Redesigning a nanobody against an actinomycete cyclase

The target is a cyclase from Actinomycetes: MALPPGTSATVEISAPPGFVLDAIADVEKYPRWAHATAAVTVRSYEGDGWPDNVEFTVTGGPLKDTYTVDYDWDVNEDGTGAVTYALVSSELLSALDGRFDLRSRDEGRSTELTHSLSLDVTVPVLGLLKRRVERSLVTAFVEQLRTYVEARTRTRGQA

The starting binder is a nanobody, numbered sequentially along its chain: QVKLEESGGGLVQAGGSLRLSCAASERTLSSNLMAWFRQAPGAEREFVAVILGIARIAYYADSVKGRFTISRDNAKVTVYLQMNNLKREDTAVYFCAVERLTTTGRTFTFSDYWGQGTQVTVSS

Structure prediction before any mutation:
């Protein structure tokens, strides 16, 4: 079976899904741990405080851009489910679609997180460069997220 | 900078209930994790419960699951601990805590400051 056109990465995170989901949703803290992210502004919220339309400024990765996305939160009370985001506006990007899938493992003590991302740019690029950029963005984010969340979970247990 | 004021403790008979509250300063974001810890005389401080900021999912120490409920009020930066079916082993000073993430590369911590807490004493 052929892979979808986007790029994905899967990691195991030693934390309950709720901690992983909460960290993904807390976009205003991204500049503290997601190294590509320089600034975040939440432009609107869904009910119960979930971010809806969010502006990101990225400078520390393979692309430098300020773009906005809309989020969709299809998640359960135990922190599992799916989160999607799609591009609203950008000068460099003509499309950006992303997805997080959160699955419970080890009786809720760990999380299998899959991050999938597909992007297009407004200027022509070679197809191979597009996928290299996608892979870099997907992989770096989930590794940094894992590090952040696992430190957070350990502090809870050891405080 | 973060100021935490615990209240609601007291003397209660075994099987009874208490509700603790903790008001945090205006500098505490609603997205921060909030938690309760407790310390019995001669023991180390131990984790009781945590509630997440955005997702609002709660996690509990095994010793209190099913009896204690942590909650938070978005309109106020306030965390609560509803304690039901209290037992002698729940006797302790209870402290609230709010997450902090340092910018100097230090690891995540709940609090550099512990107030006086609120005493819970469970009799008989």
């Amino acid at each position: 079976m052929a892979l979808p056109p986007g790029t994905s990465a899967t990691v195991e995170i030693s934390a309950p899904p709720g901690f992983v989901l909460d960290a993904i949703a807390d976009v205003e803290k991204y500049p503290r741990w997601a190294h590509a992210t320089a600034a975040v502004t939440v432009r609107s919220y869904e009910g119960d405080g979930w971010p809806d339309n969010v502006e990101f400024t990225v400078t520390g990765g393979p692309l430098k851009d300020t773009y906005t996305v809309d989020y969709d939160w299809d998640v359960n009370e135990d922190g599992t489910g799916a989160v999607t985001y799609a591009l609203v506006s950008s000068e460099l990007l003509s499309a950006l679609d992303g997805r997080f899938d959160l699955r419970s493992r080890d009786e809720g003590r760990s999380t299998e997180l899959t991050h999938s991302l597909s992007l297009d740019v407004t200027v022509p690029v070679l197809g191979l460069l597009k996928r290299r950029v996608e892979r870099s963005l997907v992989t770096a984010f989930v590794e940094q997220l894992r590090t952040y969340v696992e430190a957070r979970t350990r502090t809870r247990g050891q405080a | 900078q973060v100021k935490l004021e615990e209240s609601g403790g007291g003397l209660v008979q075994a099987g009874g209930s208490l509700r603790l509250s903790c008001a945090a300063s205006e500098r505490t974001l609603s997205s921060n994790l909030m938690a309760w810890f407790r310390q019995a005389p001669g023991a180390e401080r131990e984790f009781v419960a945590v509630i997440l900021g955005i997702a609002r999912i709660a996690y509990y120490a095994d010793s209190v699951k099913g009896r204690f409920t942590i909650s938070r009020d978005n309109a106020k930066v306030t965390v609560y601990l509803q304690m039901n079916n209290l037992k002698r082993e729940d006797t302790a000073v209870y402290f609230c805590a709010v997450e902090r993430l340092t910018t100097t590369g230090r690891t995540f911590t709940f609090s550099d400051y512990w107030g006086q807490g609120t005493q819970v004493t469970v009799s008989s």

Nothing here is measured in the laboratory; every structure and every effect on binding is a computed prediction.

The first design makes the replacement I54->L in the binder's CDR2 loop. I54 lies against target A25, D26 and W50, and its backbone hydrogen-bonds to target D22. Introducing I54->L decreases the predicted affinity, so the starting sequence remains the template, the best design so far and the one the next builds on. Leucine keeps the backbone bond but loses W50, while binder R106 gains a hydrogen bond to target H35. The two side chains are the same size, so branching probably matters here.

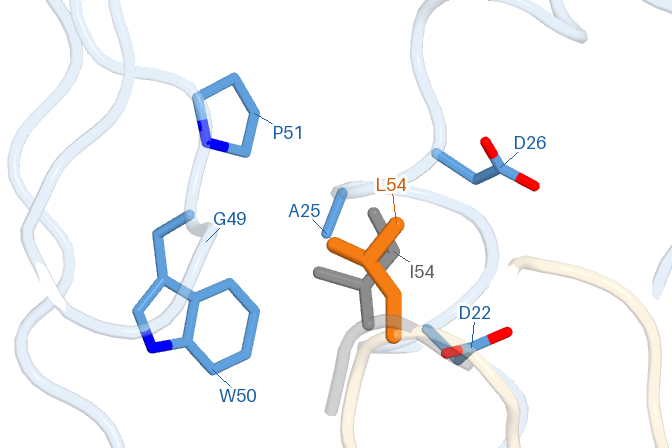
I54->L, with the old side chain in gray, the new one in orange, and target residues including D22, A25, D26 and W50 in blue. The close-ups each come from a single predicted structure, whose polar contacts are dashed; a bond that most other predictions lack is treated as absent in the text.

Y59->S replaces a CDR2 tyrosine that rests on target P16, G18 and F19 and hydrogen-bonds to the G18 backbone. With this replacement, the binder's modelled hold loosens greatly, and the template stays. Serine finds a hydrogen bond to target R156 but gives up all of the tyrosine's contacts. A small polar group apparently cannot stand in for a ring covering the start of a helix.

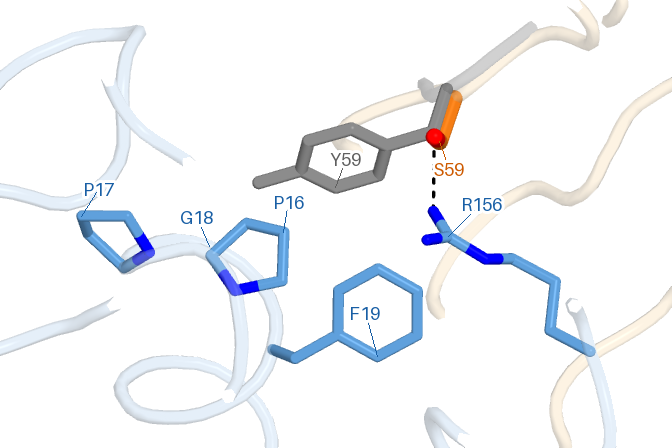
Y59->S beside target P16, G18, F19 and R156.

L33->P changes a CDR1 leucine that leans on target R152. Compared with the template, this binder shows a predicted gain in affinity and becomes the new template. Proline only grazes target D22, R152 and R156, but other contacts rearrange. Binder E99 gains a salt bridge to target R156, and binder V50 and F108 meet target F19 and K29, respectively. Binder F37, F47 and F108 lose their packing against target A159, R156 and T155. Proline's compact, rigid ring may help indirectly, by changing how the loops settle.

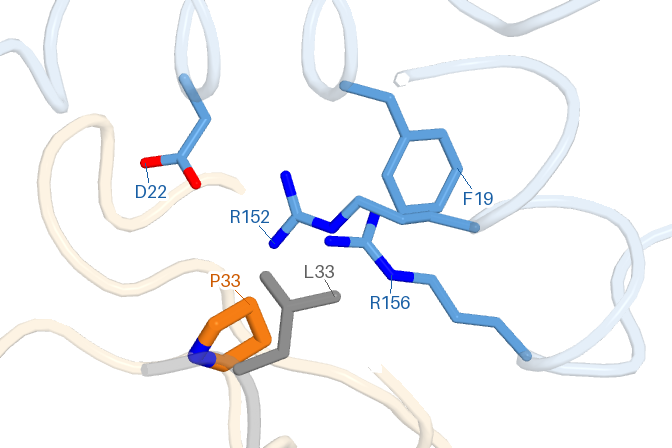
L33->P among target F19, D22, R152 and R156.

Y59->F removes the hydroxyl from the binder tyrosine that covers target P16, G18 and F19. The prediction is a probable impairment of binding, and the template keeps Y59. Phenylalanine still meets P16 and F19 but loses G18, hydrogen bond included, and binder V50 leaves F19. Since the ring is unchanged, the hydroxyl's bond to the target backbone is the likely difference.

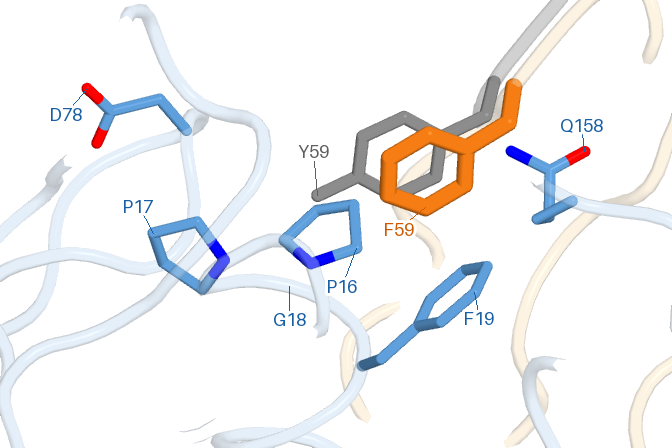
Y59->F near target P16, P17, G18 and F19.

G53->R/F108->D alters two binder loops. G53 in CDR2 just brushes target D22, while F108 in CDR3 lies against target K29, R32, Y148 and R152 and makes a backbone hydrogen bond to target T155. Introducing the pair sharply decreases the computed affinity, and neither is kept. Binder R53 forms a backbone bond to target D22 and a salt bridge to target D26, but sits near the positive K29. Binder D108 retains only R32. Charge repulsion and lost aromatic packing are both plausible causes, and this design cannot separate them.

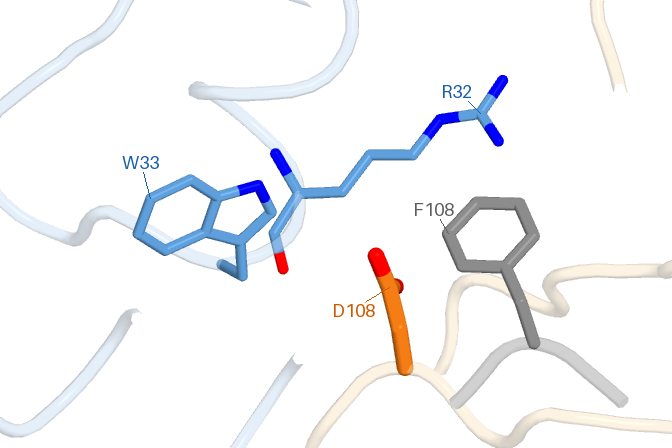
F108->D with target R32 and W33, the old binder laid onto the new pose.

Y59->H/F108->Y exchanges two binder rings, one over target P16, G18 and F19, the other against target K29, R32, Y148 and R152. With both replacements, the predicted hold loosens greatly, and the template is unchanged. Histidine keeps P16 and F19 but loses G18 and its hydrogen bond. Binder Y108 gains a hydrogen bond to Y148 and loses R32. The missing G18 bond echoes Y59->F, although either replacement could contribute.

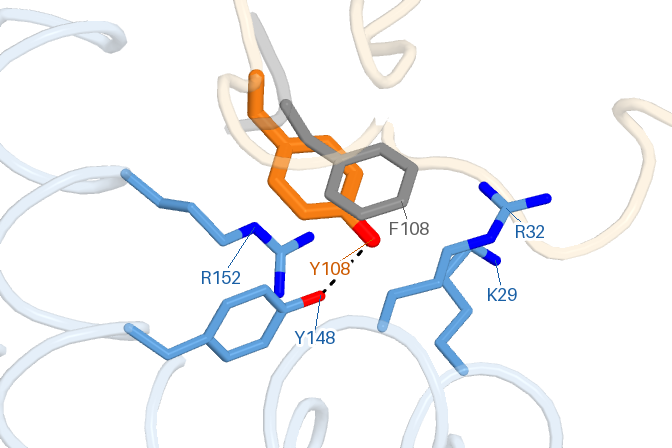
F108->Y among target K29, R32, Y148 and R152.

P33->L/I54->V restores the original CDR1 leucine and shortens the CDR2 isoleucine. Binder P33 lightly touches target D22, R152 and R156, and binder I54 sits on target A25, D26 and W50. Relative to the template, this binder shows a loss of predicted affinity and is set aside. Leucine returns to R152, binder E99 loses its bridge to R156, and binder F108 leaves target K29 and R32. Valine falls short of W50. Undoing the proline could explain the loss alone, so valine's share is uncertain.

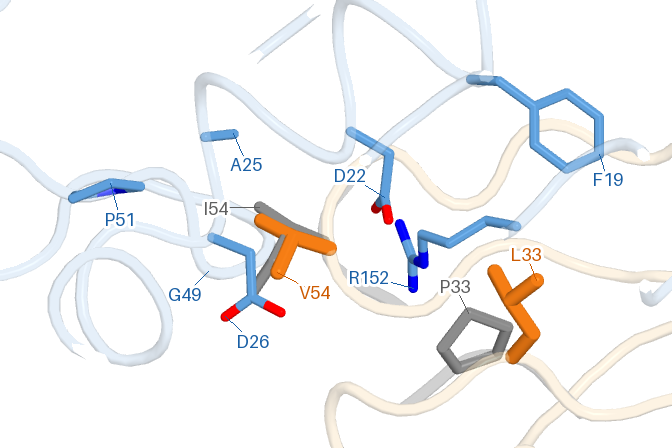
P33->L/I54->V with target F19, D22, A25, D26 and R152.

L52->F enlarges a CDR2 leucine nestled against target G18, F19 and D22. The modelled result is a probable impairment, and a large one, so L52 stays. Phenylalanine keeps F19 and D22 but loses G18. Binder V50 also leaves F19, and binder F108 loses its backbone bond to target T155. The ring is probably the wrong shape to sit so close to the helix.

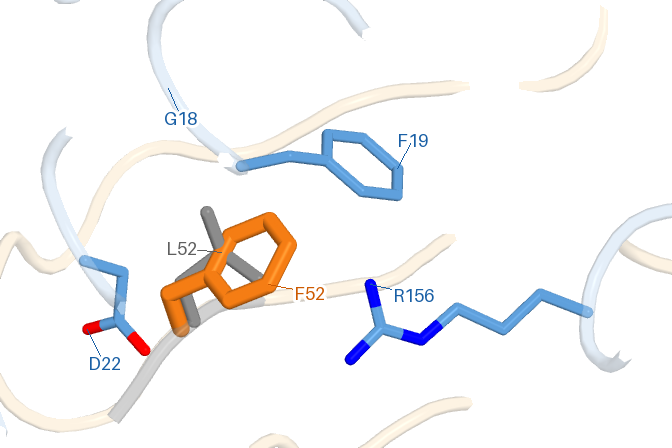
L52->F beside target G18, F19, D22 and R156.

L52->I keeps the size of that same binder residue on target G18, F19 and D22, but moves its branch point toward the backbone. Introducing it greatly decreases the expected affinity, and the template again keeps leucine. The binder cannot be placed reliably, so there are no contacts to explain the loss. Together with phenylalanine, it suggests that this site needs leucine's shape as well as its hydrophobicity.

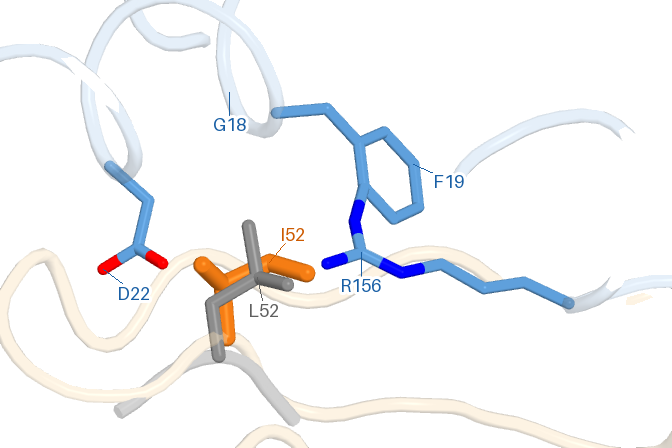
L52->I with target G18, F19, D22 and R156.

Y59->W puts a larger ring where the binder's tyrosine covers target P16, G18 and F19. With tryptophan, the computed hold loosens markedly, and the replacement is dropped. P16 and F19 remain in contact, but G18 and its hydrogen bond are lost, and binder F108 leaves target K29 and R32. Tryptophan can donate a hydrogen bond, but presumably not from where the tyrosine hydroxyl sits.

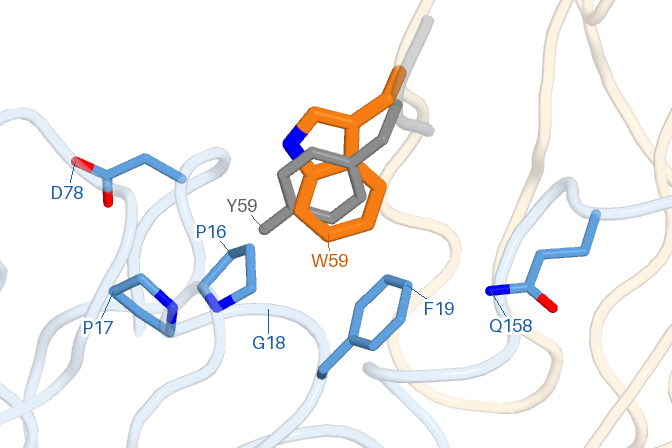
Y59->W near target P16, P17, G18 and F19.

N32->G removes a CDR1 side chain at a position that hydrogen-bonds to target K29. Compared with the template, this binder shows a predicted loss of affinity, so N32 stays. Glycine makes only faint contact with K29, and binder V50 leaves target F19. The lost bond is the simplest explanation, though glycine may also make the loop more flexible.

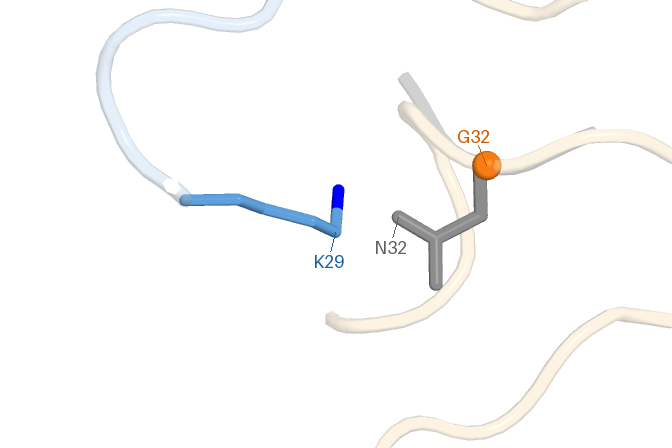
N32->G beside target K29.

S31->R/R56->Q changes a CDR1 serine that skims target D26 and K29, and a CDR2 arginine that hydrogen-bonds to the backbone of target D48. The prediction is a probable severe impairment, and neither replacement is carried forward. The binder shifts, and neither new residue holds a steady contact. Binder N32, V50 and F108 lose target K29, F19 and R32, respectively. An arginine near K29 may be repelled, or the D48 bond may matter; the pair leaves this open.

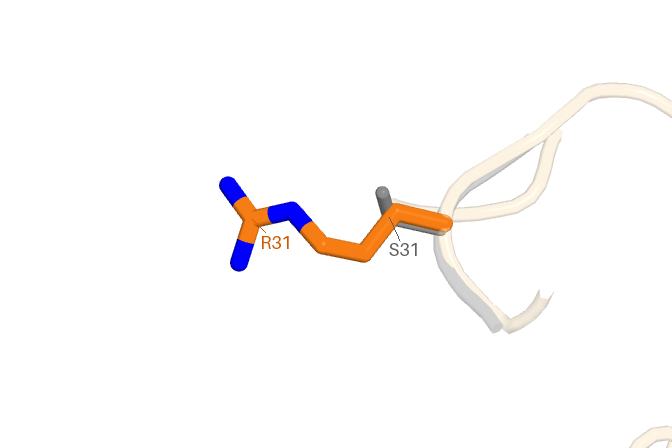
S31->R, the old binder laid onto the new pose, with no target residue close enough to draw.

I54->L returns, now on the template carrying P33, where the isoleucine still touches target A25, D26 and W50. Introducing it here strongly decreases the predicted affinity, and I54 stays. As before, leucine keeps the backbone bond to target D22 and loses W50. This supports a role for the tryptophan contact, although the contacts do not explain why the penalty is larger this time.

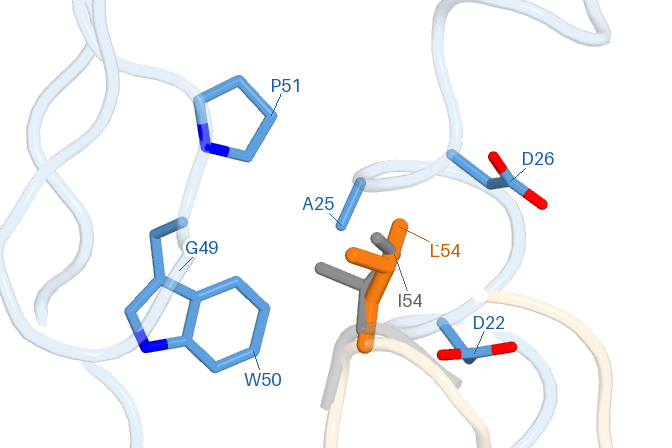
I54->L among target D22, A25, D26 and W50.

N32->L/Y59->L puts leucines at two hydrogen-bonding binder positions. N32 bonds to target K29, and Y59 bonds to target G18 while covering target P16 and F19. With these replacements, the expected hold loosens greatly, and the template stands. No dependable arrangement of the complex emerges. Leucine's side chain can make neither bond, which is a plausible cause given the single replacements at both sites.

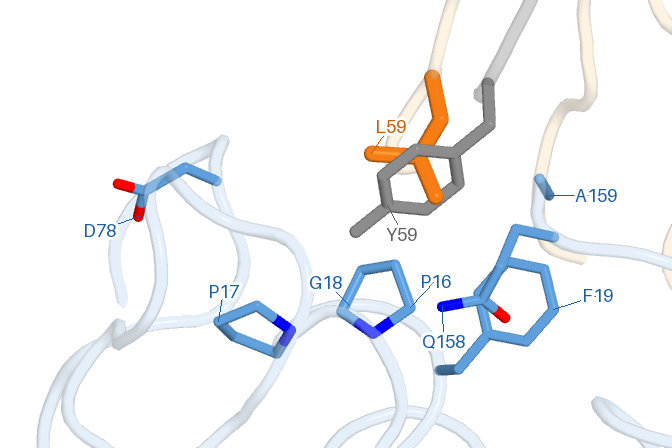
Y59->L with target P16, P17, G18 and F19.

I54->T/E99->Q makes the CDR2 residue on target A25, D26 and W50 smaller and more polar, and neutralizes the CDR3 glutamate that bridges to target R152 and R156. Against the template, this binder shows a large loss of computed affinity and is not kept. Threonine retains A25 and the backbone bond to target D22 but loses D26 and W50, though binder A55 now reaches W50. Glutamine lies against R152 and bonds to its backbone, without the salt bridges. Lost packing and lost charge pairing may both contribute.

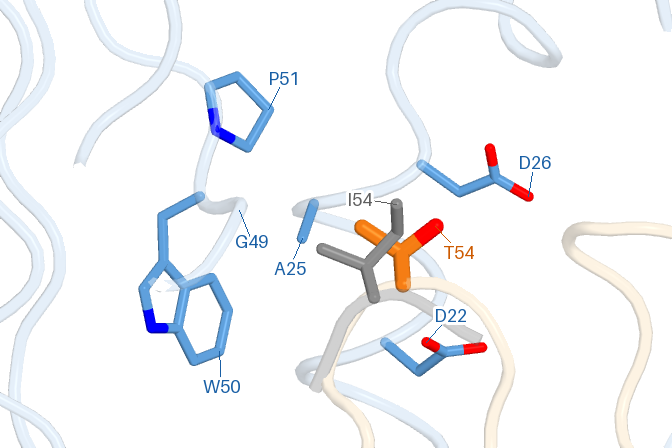
I54->T among target D22, A25, D26 and W50.

S31->T/A55->S adds a methyl group in CDR1 and a hydroxyl in CDR2. Binder S31 only skims target D26 and K29, while binder A55 touches target L21 and D22 and makes a backbone hydrogen bond to D22. The prediction is a probable improvement in binding, and this design becomes the template. Threonine hydrogen-bonds to K29. Serine keeps the backbone bond, adds a side-chain bond to D22 and meets target W50. Elsewhere, binder P33 settles on target R152, and binder L101 gains target Y148 and a backbone bond to target R32, while binder E99 loses its bridge to target R156. The new hydrogen bonds plausibly help at little cost in bulk, but neither replacement can be credited alone.

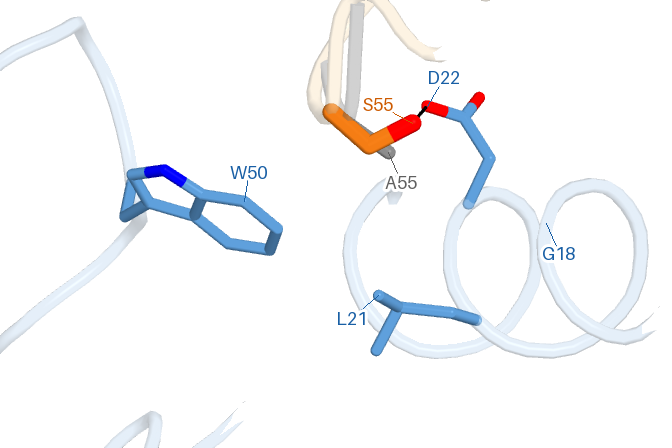
A55->S beside target G18, L21, D22 and W50.

Y59->F is made on this template, where the binder's tyrosine still covers target P16, G18 and F19 and bonds to the G18 backbone. Introducing it greatly decreases the predicted affinity, so Y59 stays. Phenylalanine again loses G18. Binder F108 trades target W33 and T147 for target R152, which binder P33 leaves. Every substitute at position 59 that can be placed lacks the G18 bond, making it the likeliest common cause.

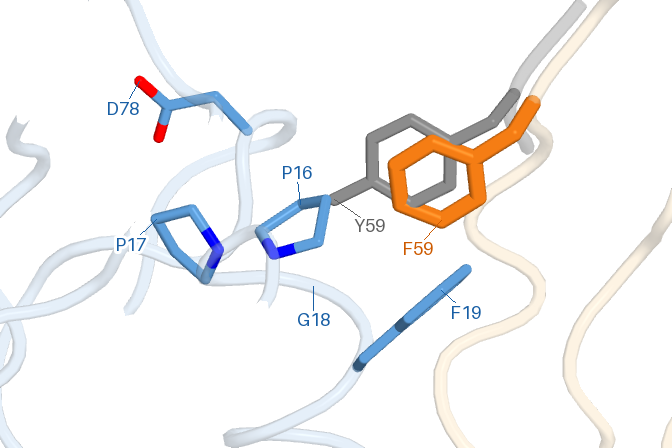
Y59->F near target P16, G18, F19 and D78.

The best design overall carries S31->T/L33->P/A55->S. It is predicted to bind far better than the starting nanobody, with a confidently modelled interface.

Its sequence is: QVKLEESGGGLVQAGGSLRLSCAASERTLSTNPMAWFRQAPGAEREFVAVILGISRIAYYADSVKGRFTISRDNAKVTVYLQMNNLKREDTAVYFCAVERLTTTGRTFTFSDYWGQGTQVTVSS

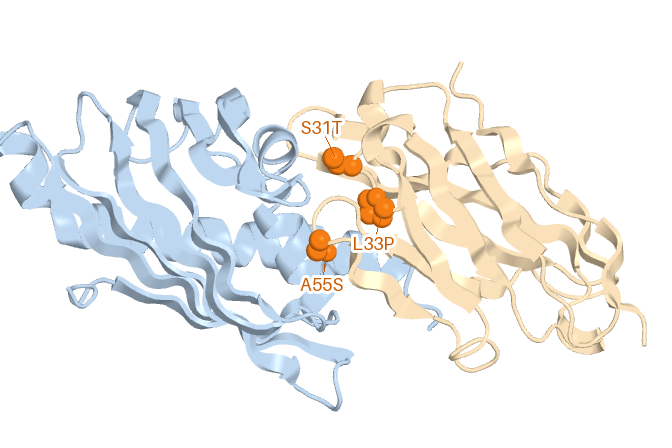
The whole final complex, with the target in pale blue, the binder in pale orange, and the side chains that differ from the start as orange spheres.

The predictions favor a binder whose CDR2 fits closely along the target surface from P16 to D26. In the binder, that means tyrosine at 59 to supply both a ring and a bond to target G18, leucine at 52 against the helix, and isoleucine at 54 to reach target W50. The backbone of binder residues 53 to 55 bonds to target D22. Small polar side chains suit the nearby charges: binder N32 and T31 bond to target K29, and binder S55 to target D22, with T31 and S55 supported only as a pair. Proline is preferred to leucine at binder position 33.

In CDR3, the favored design pairs binder E99 and D112 with target R152 and R156, respectively, and lays binder L101, F108 and F110 around target Y148. Keeping these acidic and hydrophobic side chains looks sensible, though none is tested alone. The predictions disfavor altered branching at binder positions 52 and 54, a bulky ring at 52, and removal of the hydrogen-bonding groups at 32 and 59. More tentatively, they argue against placing an arginine near target K29.